# A nanobody against an AsnC family transcriptional regulator

The starting design was a 120-residue nanobody set against an AsnC family transcriptional regulator from Hyphomicrobiales. All structures here were computed, so every binding effect is a prediction, not a measurement.

Target sequence: MPKAKLDAIDQRIIGELQADARLSNVELADRVGLSPSPCLRRVKRLEQEGIIQGYRAVLNRDGVGLGFSAFLAIKIEGHANEHAVAFEDTVCAMPEVLACHLVSGDSDYLLEVVTADLEHYRQFLVERLLNLPIVREVKSNIAIQTRKAAAALPLTHAP

Starting nanobody: QVQLVESGGALVQPGGSLRLSCAASGFTAETLLMSWYRQAPGKEREWVAAIYVANGRISYEDSVKGRFTISRDDARNTVYLQMNSLKPEDTAVYYCARWTEPDMIYRSYWGQGTQVTVSS

Backbone model:
């Protein structure tokens, strides 16, 4: 029910944390112009309110052996909510699937998938995804080169 | 025009055998995957068996392993499903499907289905 309102200091805090989440509270407070105690209270409030959903390491995909990325536009059969929910649950449980979006347009879903290489991608596609009986068409776009990824959210303070 | 036609569905007694056929015509793109699915009344369509063309691998759903055999005859452009030791649980409409891959667009093509009924 309560909706968080972000003031200018909140926006600076999350901006600094998006750039470097390993900042100590003292360092963060200094950067945003607060003493440590009120800075910590703001960070805890932002976490408690769900504005900050968590902290994660950002990995080099090539460095961890997952250098193959593809985007899949999927058409499924029909519109029954029960069948679509079952499809969503199935694909969202696949570790190769980094993102699953219900999209507008000619396709129903857009997935981002990572694998080790083309061979593992085709095995995933053919043996896991295409076997799902609701799937009718998959358009596969292989990411030739990733120029920008894992970008920080752009924050602006509204008056 | 692309067409898949199933045949061979029938009424059989438990423990009996049946062979389904799926004749294909009009395909110009290379086949990636040949599959059988089934759908019992009031249930979701489920995967039964597949041939993965690139590596020749064959896979079966656990409940049919050892009882069903998928095979193909390239000269007749036909896929078969040999079903042995049939159980009432195998009662369903059986569909064949093929996946093709023209230019990274994977599309499925389906037959009309053939009814298999296993009853005592």
């Amino acid at each position: 029910m309560p909706k968080a309102k972000l003031d200018a200091i909140d926006q600076r805090i999350i901006g600094e944390l998006q750039a470097d989440a390993r900042l100590s509270n003292v360092e963060l407070a200094d950067r945003v112009g607060l003493s440590p105690s009120p800075c910590l209270r703001r960070v805890k409030r932002l976490e408690q309110e769900g504005i900050i959903q968590g902290y994660r390491a950002v990995l080099n995909r090539d460095g961890v052996g997952l250098g193959f990325s593809a985007f899949l536009a999927i058409k499924i059969e029909g519109h029954a909510n029960e069948h679509a929910v079952a499809f969503e649950d199935t694909v969202c449980a696949m570790p190769e699937v980094l993102a699953c979006h219900l999209v507008s347009g000619d396709s129903d879903y857009l997935l981002e998938v990572v694998t080790a290489d083309l061979e593992h991608y085709r095995q995933f596609l053919v043996e896991r995804l295409l076997n799902l009986p609701i799937v009718r068409e998959v358009k596969s776009n292989i990411a030739i080169q990733t120029r920008k990824a894992a970008a920080a959210l752009p924050l602006t303070h509204a008056p | 025009q692309v067409q898949l036609v199933e045949s061979g569905g029938a009424l059989v007694q438990p423990g009996g055998s049946l062979r389904l056929s799926c004749a294909a015509s009009g395909f110009t793109a290379e086949t990636l995957l040949m599959s059988w699915y089934r759908q019992a009344p009031g249930k979701e369509r489920e995967w039964v068996a597949a041939i993965y063309v690139a590596n020749g691998r064959i896979s079966y759903e656990d409940s049919v392993k050892g009882r069903f055999t998928i095979s193909r005859d390239d000269a007749r452009n036909t896929v078969y499903l040999q079903m042995n030791s049939l159980k009432p649980e195998d009662t369903a409409v059986y569909y064949c499907a093929r996946w093709t891959e023209p230019d990274m667009i994977y599309r499925s093509y389906w037959g009309q289905g053939t009814q298999v009924t296993v009853s005592s």

Numbering runs sequentially along each chain, not by an antibody scheme. The nanobody's CDR3 loop lay along a target strand, with Met104, Tyr106 and Ser108 pairing backbone to backbone with the target's Ser140, Val138 and Arg136. Binder Trp99 rested where that strand emerges from a loop. CDR1 and CDR2 met the target helix carrying Val126 and Glu127, while framework residues covered the target's Asn131 and Pro133.

## CDR3 along the target strand

The first variant changed binder Met104 to Glu and was predicted to be harmless. Methionine had rested against target Ser140 and Ile142, whereas glutamate only grazed the strand and lost the backbone hydrogen bond. Those contacts apparently counted for little, and the starting design stayed in place.

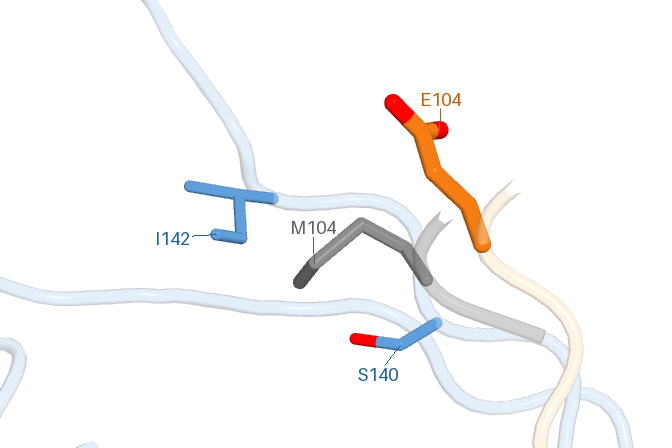
Met104 to Glu beside target Ser140 and Ile142, with the old side chain gray, the new one orange and target residues blue. The close-ups each come from a single predicted structure, whose polar contacts are dashed; the text counts only contacts that most of the models share.

When binder Arg107 was changed to Glu, computed binding went down. Arginine had formed a salt bridge with target Glu137. The edit replaced that attraction with neighboring negative charges, the likely source of the penalty, and it was dropped.

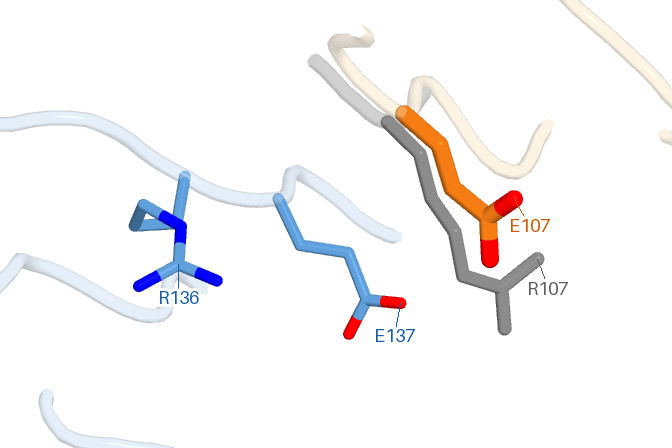
Arg107 to Glu, with target Arg136 and Glu137.

Changing binder Met104 to Thr left predicted affinity about level. Threonine kept the backbone bond to target Ser140 but gave up the packing there and on Ile142, again suggesting that a long side chain was dispensable. With no gain, the edit was not kept.

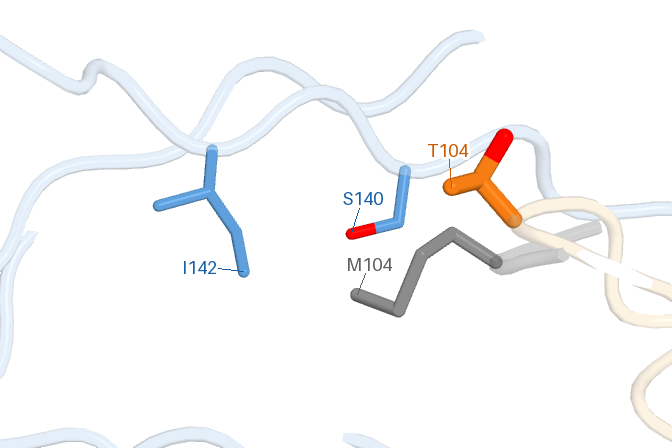
Met104 to Thr, near target Ser140 and Ile142.

A variant taking binder Tyr106 to Trp was predicted to bind more weakly. Tyrosine had nestled among target Leu125, Leu130, Val138 and Ser140, a largely hydrophobic patch. The larger ring may not fit there, but this discarded variant could not be placed reliably enough to tell.

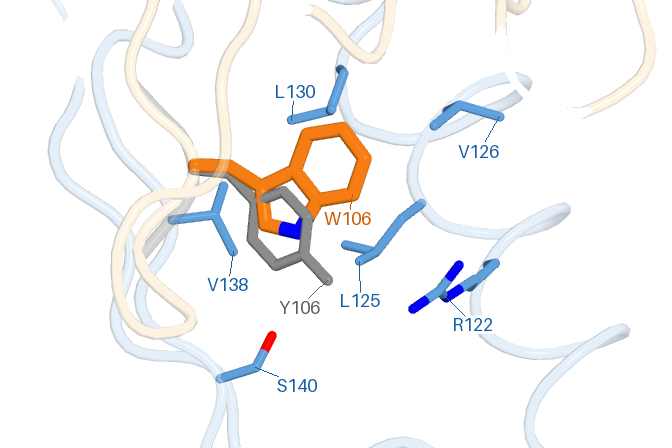
Tyr106 to Trp, amid target residues including Leu125, Leu130, Val138 and Ser140.

## CDR1 at the target helix

With binder Leu32 changed to Ile, predicted affinity rose. Leucine had leaned on target Val126, while isoleucine, which branches closer to the backbone, only brushed Val126 and Leu130. The contacts do not explain the gain. This variant became the best design so far and the base for further edits.

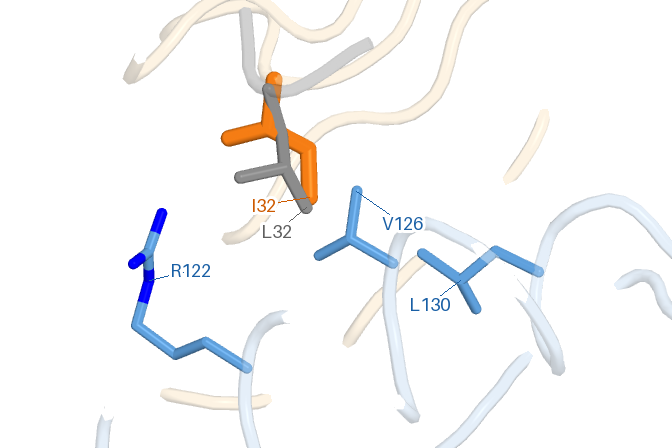
Leu32 to Ile, facing target Arg122, Val126 and Leu130.

## The hydrophobic patch and the neighboring loop

The next variant combined binder Met104 to Gly with Tyr106 to Asn, and computed binding went down sharply. Glycine made little contact with the strand. Asparagine held the backbone bond to target Val138 and still touched it and Leu130, but no longer reached Leu125 or Ser140. Losing the aromatic ring is a plausible cause, though the edits were made, and dropped, together.

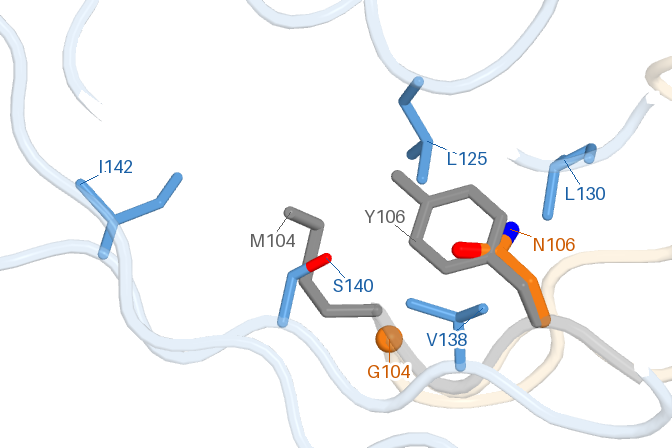
Met104 to Gly and Tyr106 to Asn, with target Leu125, Leu130, Val138, Ser140 and Ile142.

Pairing binder Ala50 to Asn with Ile105 to Tyr was predicted to be harmful. In CDR2, Asn50 gained a hydrogen bond to target Asn131, which alanine had scarcely reached, but binder Tyr52 lost its own bond to that residue. Tyr105 kept isoleucine's contact with target Lys139 but not with Glu137, and binder Tyr106 came away from target Ser140. A new hydrogen bond may simply displace an old one, although neither edit can be blamed alone. Both were set aside.

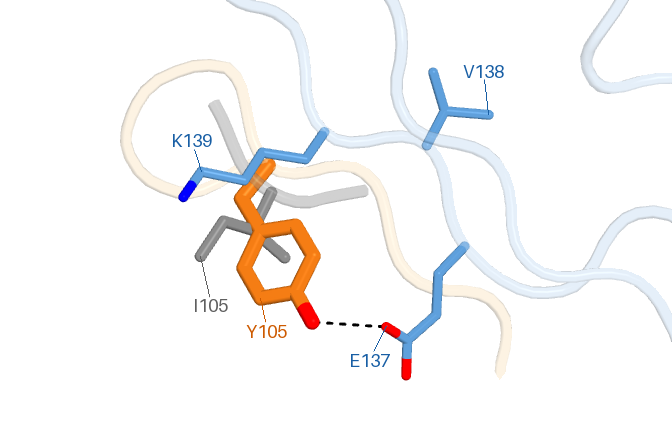
Ile105 to Tyr, over target Glu137, Val138 and Lys139.

Binder Tyr106 to Thr, on its own, made predicted affinity fall steeply. The backbone bond to target Val138 survived, but packing shrank to Leu130. Binder Trp99 also lost its hydrogen bond to target Leu130 and its contact with Glu137. Backbone pairing seemed unable to make up for a poorly covered patch, and tyrosine stayed.

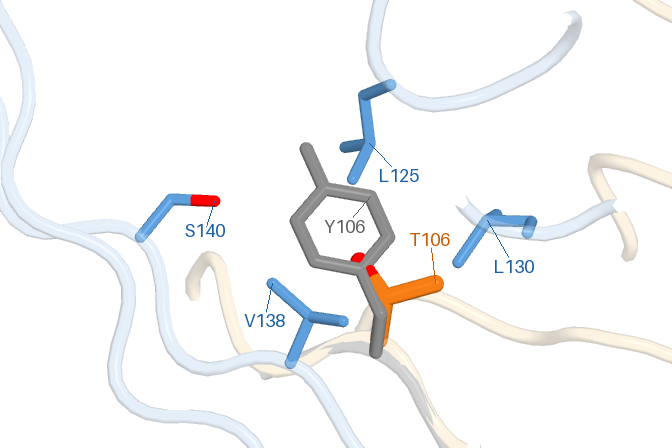
Tyr106 to Thr, among target Leu125, Leu130, Val138 and Ser140.

The variant changing binder Trp99 to Ser was predicted to bind far more weakly and was dropped. Tryptophan had spread across target Leu130, Val135, Arg136 and Glu137 while hydrogen bonding to the Leu130 backbone. Serine is probably too small to cover that surface, though no dependable arrangement of the complex emerged.

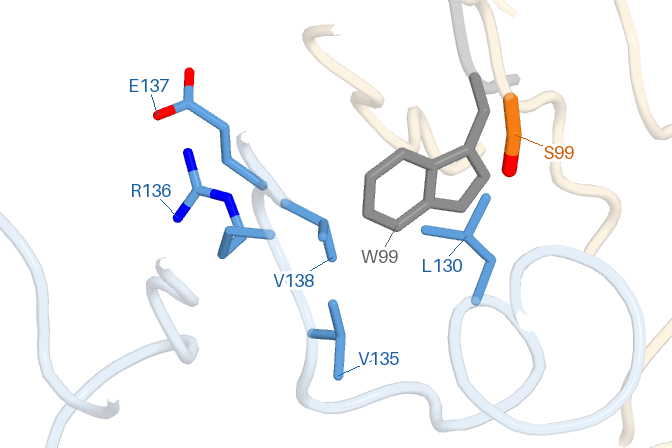
Trp99 to Ser, with target Leu130 and Val135 through Val138.

## The strand pairing and its surroundings

Binder Thr31 to Ile came together with Met104 to Gly, and computed binding went up. Position 31 had no lasting contact with the target before or after. Glycine kept the backbone bond to target Ser140 without methionine's packing, and binder Trp99 lost its hydrogen bond to target Leu130. These contacts offer no clear reason for the gain, and neither edit can take sole credit. Both joined Ile32 in the best design so far.

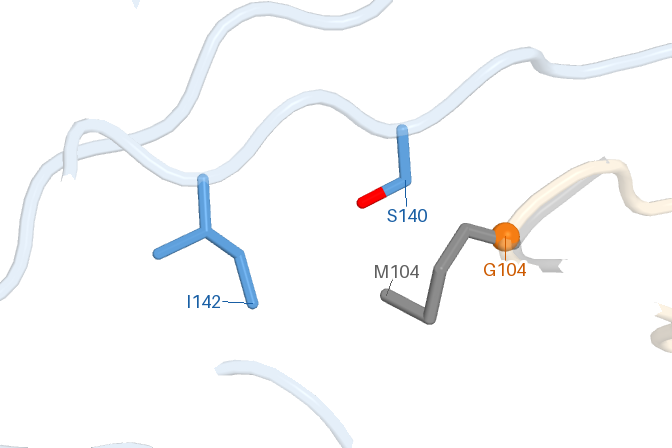
Met104 to Gly, beside target Ser140 and Ile142.

From that design, binder Gly104 to Ala plus Tyr106 to Arg was predicted to be very harmful. Both positions had paired with the target strand, but the variant's placement was too uncertain to read new contacts. A charged side chain would plausibly suit the hydrophobic patch poorly, although alanine may have contributed. Neither edit was kept.

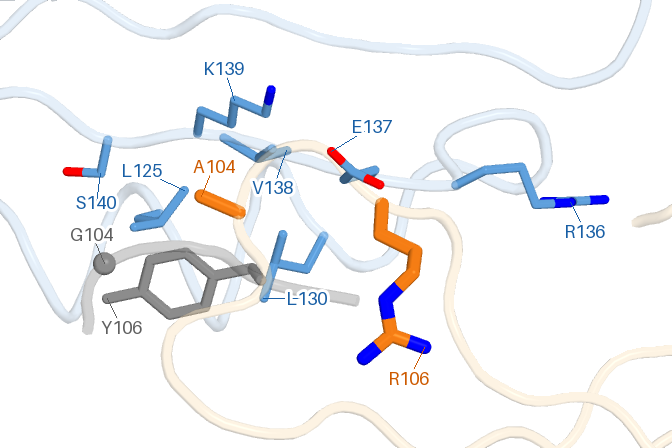
Gly104 to Ala and Tyr106 to Arg, overlaid on the earlier design's pose, with target Leu125, Leu130 and Arg136 through Ser140.

After binder Asn55 to Ser and Ser108 to Thr, predicted affinity fell a long way. In CDR2, Asn55 had hydrogen bonded to target Glu127, which the shorter serine hardly reached. Thr108 kept the backbone pairing with target Arg136 and packed against it, but lost serine's additional hydrogen bond to that backbone. Binder Trp99 regained its bond to target Leu130. Either lost polar contact could have mattered, and the pair was discarded.

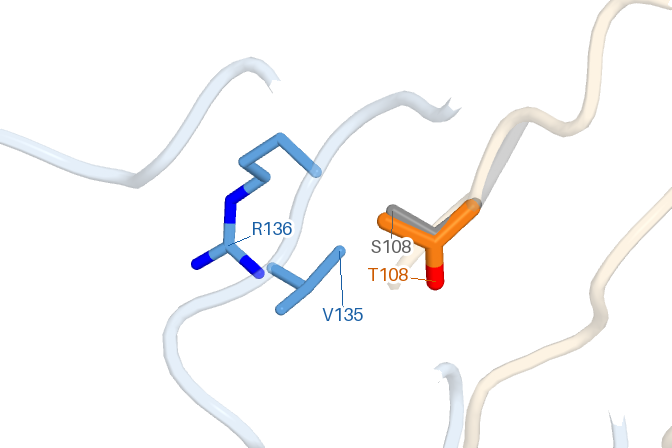
Ser108 to Thr, next to target Val135 and Arg136.

Combining binder Trp99 to Ser with Glu101 to Asp sent computed binding far down. Glu101 had no persistent target contact in the best design so far, whereas Trp99 was broadly packed. This variant also lacked a trustworthy pose and was dropped. Since Ser99 alone had already been very costly, the missing tryptophan was probably enough to explain it.

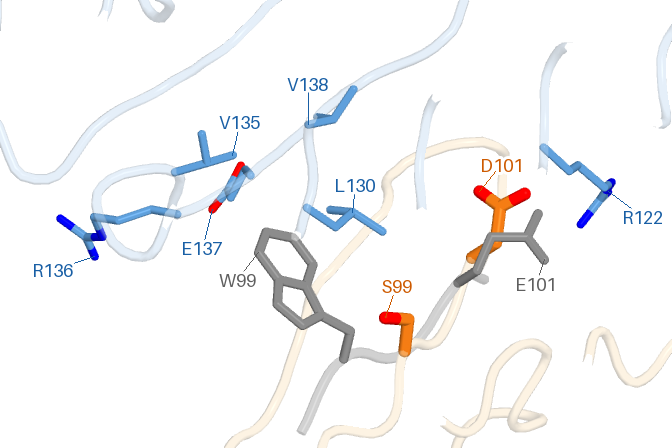
Trp99 to Ser and Glu101 to Asp, with target Arg122, Leu130 and Val135 through Val138.

With binder Ser108 changed to Asp, the nanobody was predicted to bind much more weakly. Serine's hydroxyl had bonded to the backbone of target Arg136. Aspartate might look like a natural partner for arginine, but it normally cannot donate a hydrogen bond as serine can. That explanation is tentative, because the variant's position on the target was unresolved. Serine stayed.

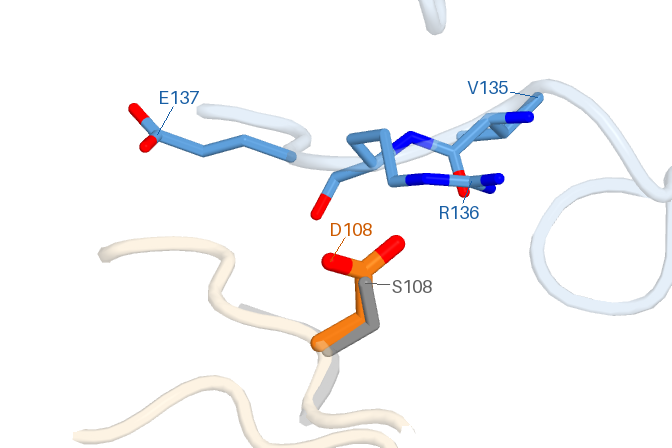
Ser108 to Asp, superimposed on the earlier design's pose, with target Val135, Arg136 and Glu137.

Binder Ile105 to Pro was predicted to be strongly harmful. Proline still lay against target Glu137 and Lys139, but its neighbors suffered: binder Gly104 lost its backbone bond to target Ser140, and binder Tyr106 lost contact with target Leu130. Proline's constrained backbone probably distorted the paired segment, outweighing the return of the bond from binder Trp99 to target Leu130. The edit was dropped.

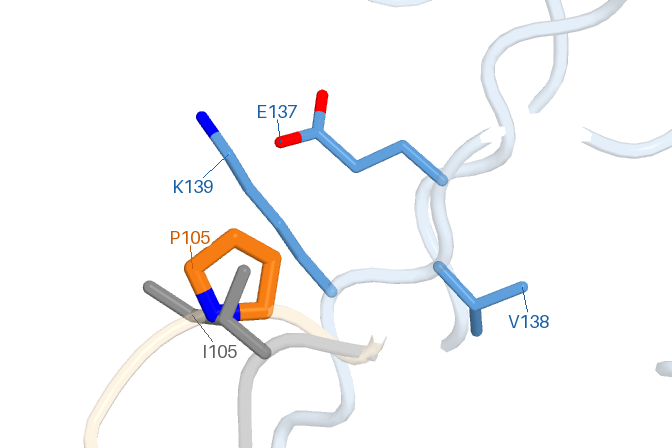
Ile105 to Pro, against target Glu137, Val138 and Lys139.

The variant changing binder Pro102 to Asp was predicted to bind more tightly and was kept. Neither residue made sustained contact with the target, but binder Trp99 recovered its hydrogen bond to target Leu130. Removing proline may have let CDR3 settle more favorably. The recovered bond is at most a partial explanation, since it also returned in variants that fared badly.

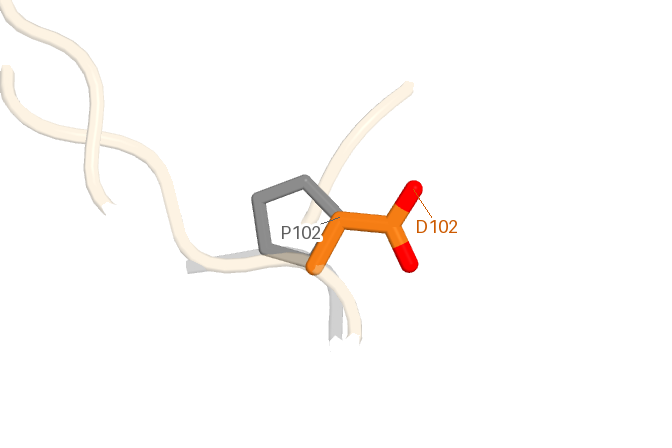
Pro102 to Asp, with no target residue near enough to draw.

## The whole interface

The best design overall carried Thr31 to Ile, Leu32 to Ile, Pro102 to Asp and Met104 to Gly. It was predicted to bind far more tightly than the start, with a confidently modeled interface.

Final nanobody: QVQLVESGGALVQPGGSLRLSCAASGFTAEIILMSWYRQAPGKEREWVAAIYVANGRISYEDSVKGRFTISRDDARNTVYLQMNSLKPEDTAVYYCARWTEDDGIYRSYWGQGTQVTVSS

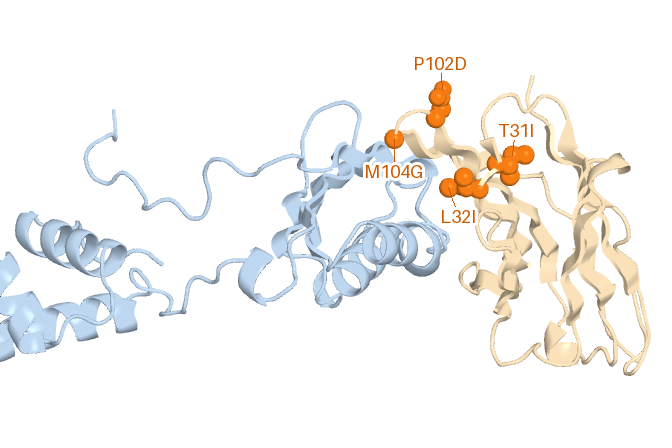
The final complex, with the target pale blue, the binder pale orange and side chains that differ from the start as orange spheres.

## What this target wants

The predictions favor a CDR3 that pairs with the target strand from Arg136 to Ser140, anchored by aromatic side chains. On the binder, that means tryptophan at 99 and tyrosine at 106, both against target Leu130. They also favor a positive residue at binder 107 opposite target Glu137, serine at binder 108 to bond with the target backbone, and a strand-friendly isoleucine at binder 105. The final model further has binder Tyr52 bonded to target Asn131 and binder Arg57 paired with target Glu127, though neither position was varied.

The predicted gains lay around this core, with binder isoleucines at 31 and 32, aspartate at 102 and glycine at 104, a position that needed no side-chain packing. The predictions argue against shrinking either aromatic anchor, enlarging Tyr106 to tryptophan, placing a negative charge at 107 or 108, or putting proline at 105 within the paired strand.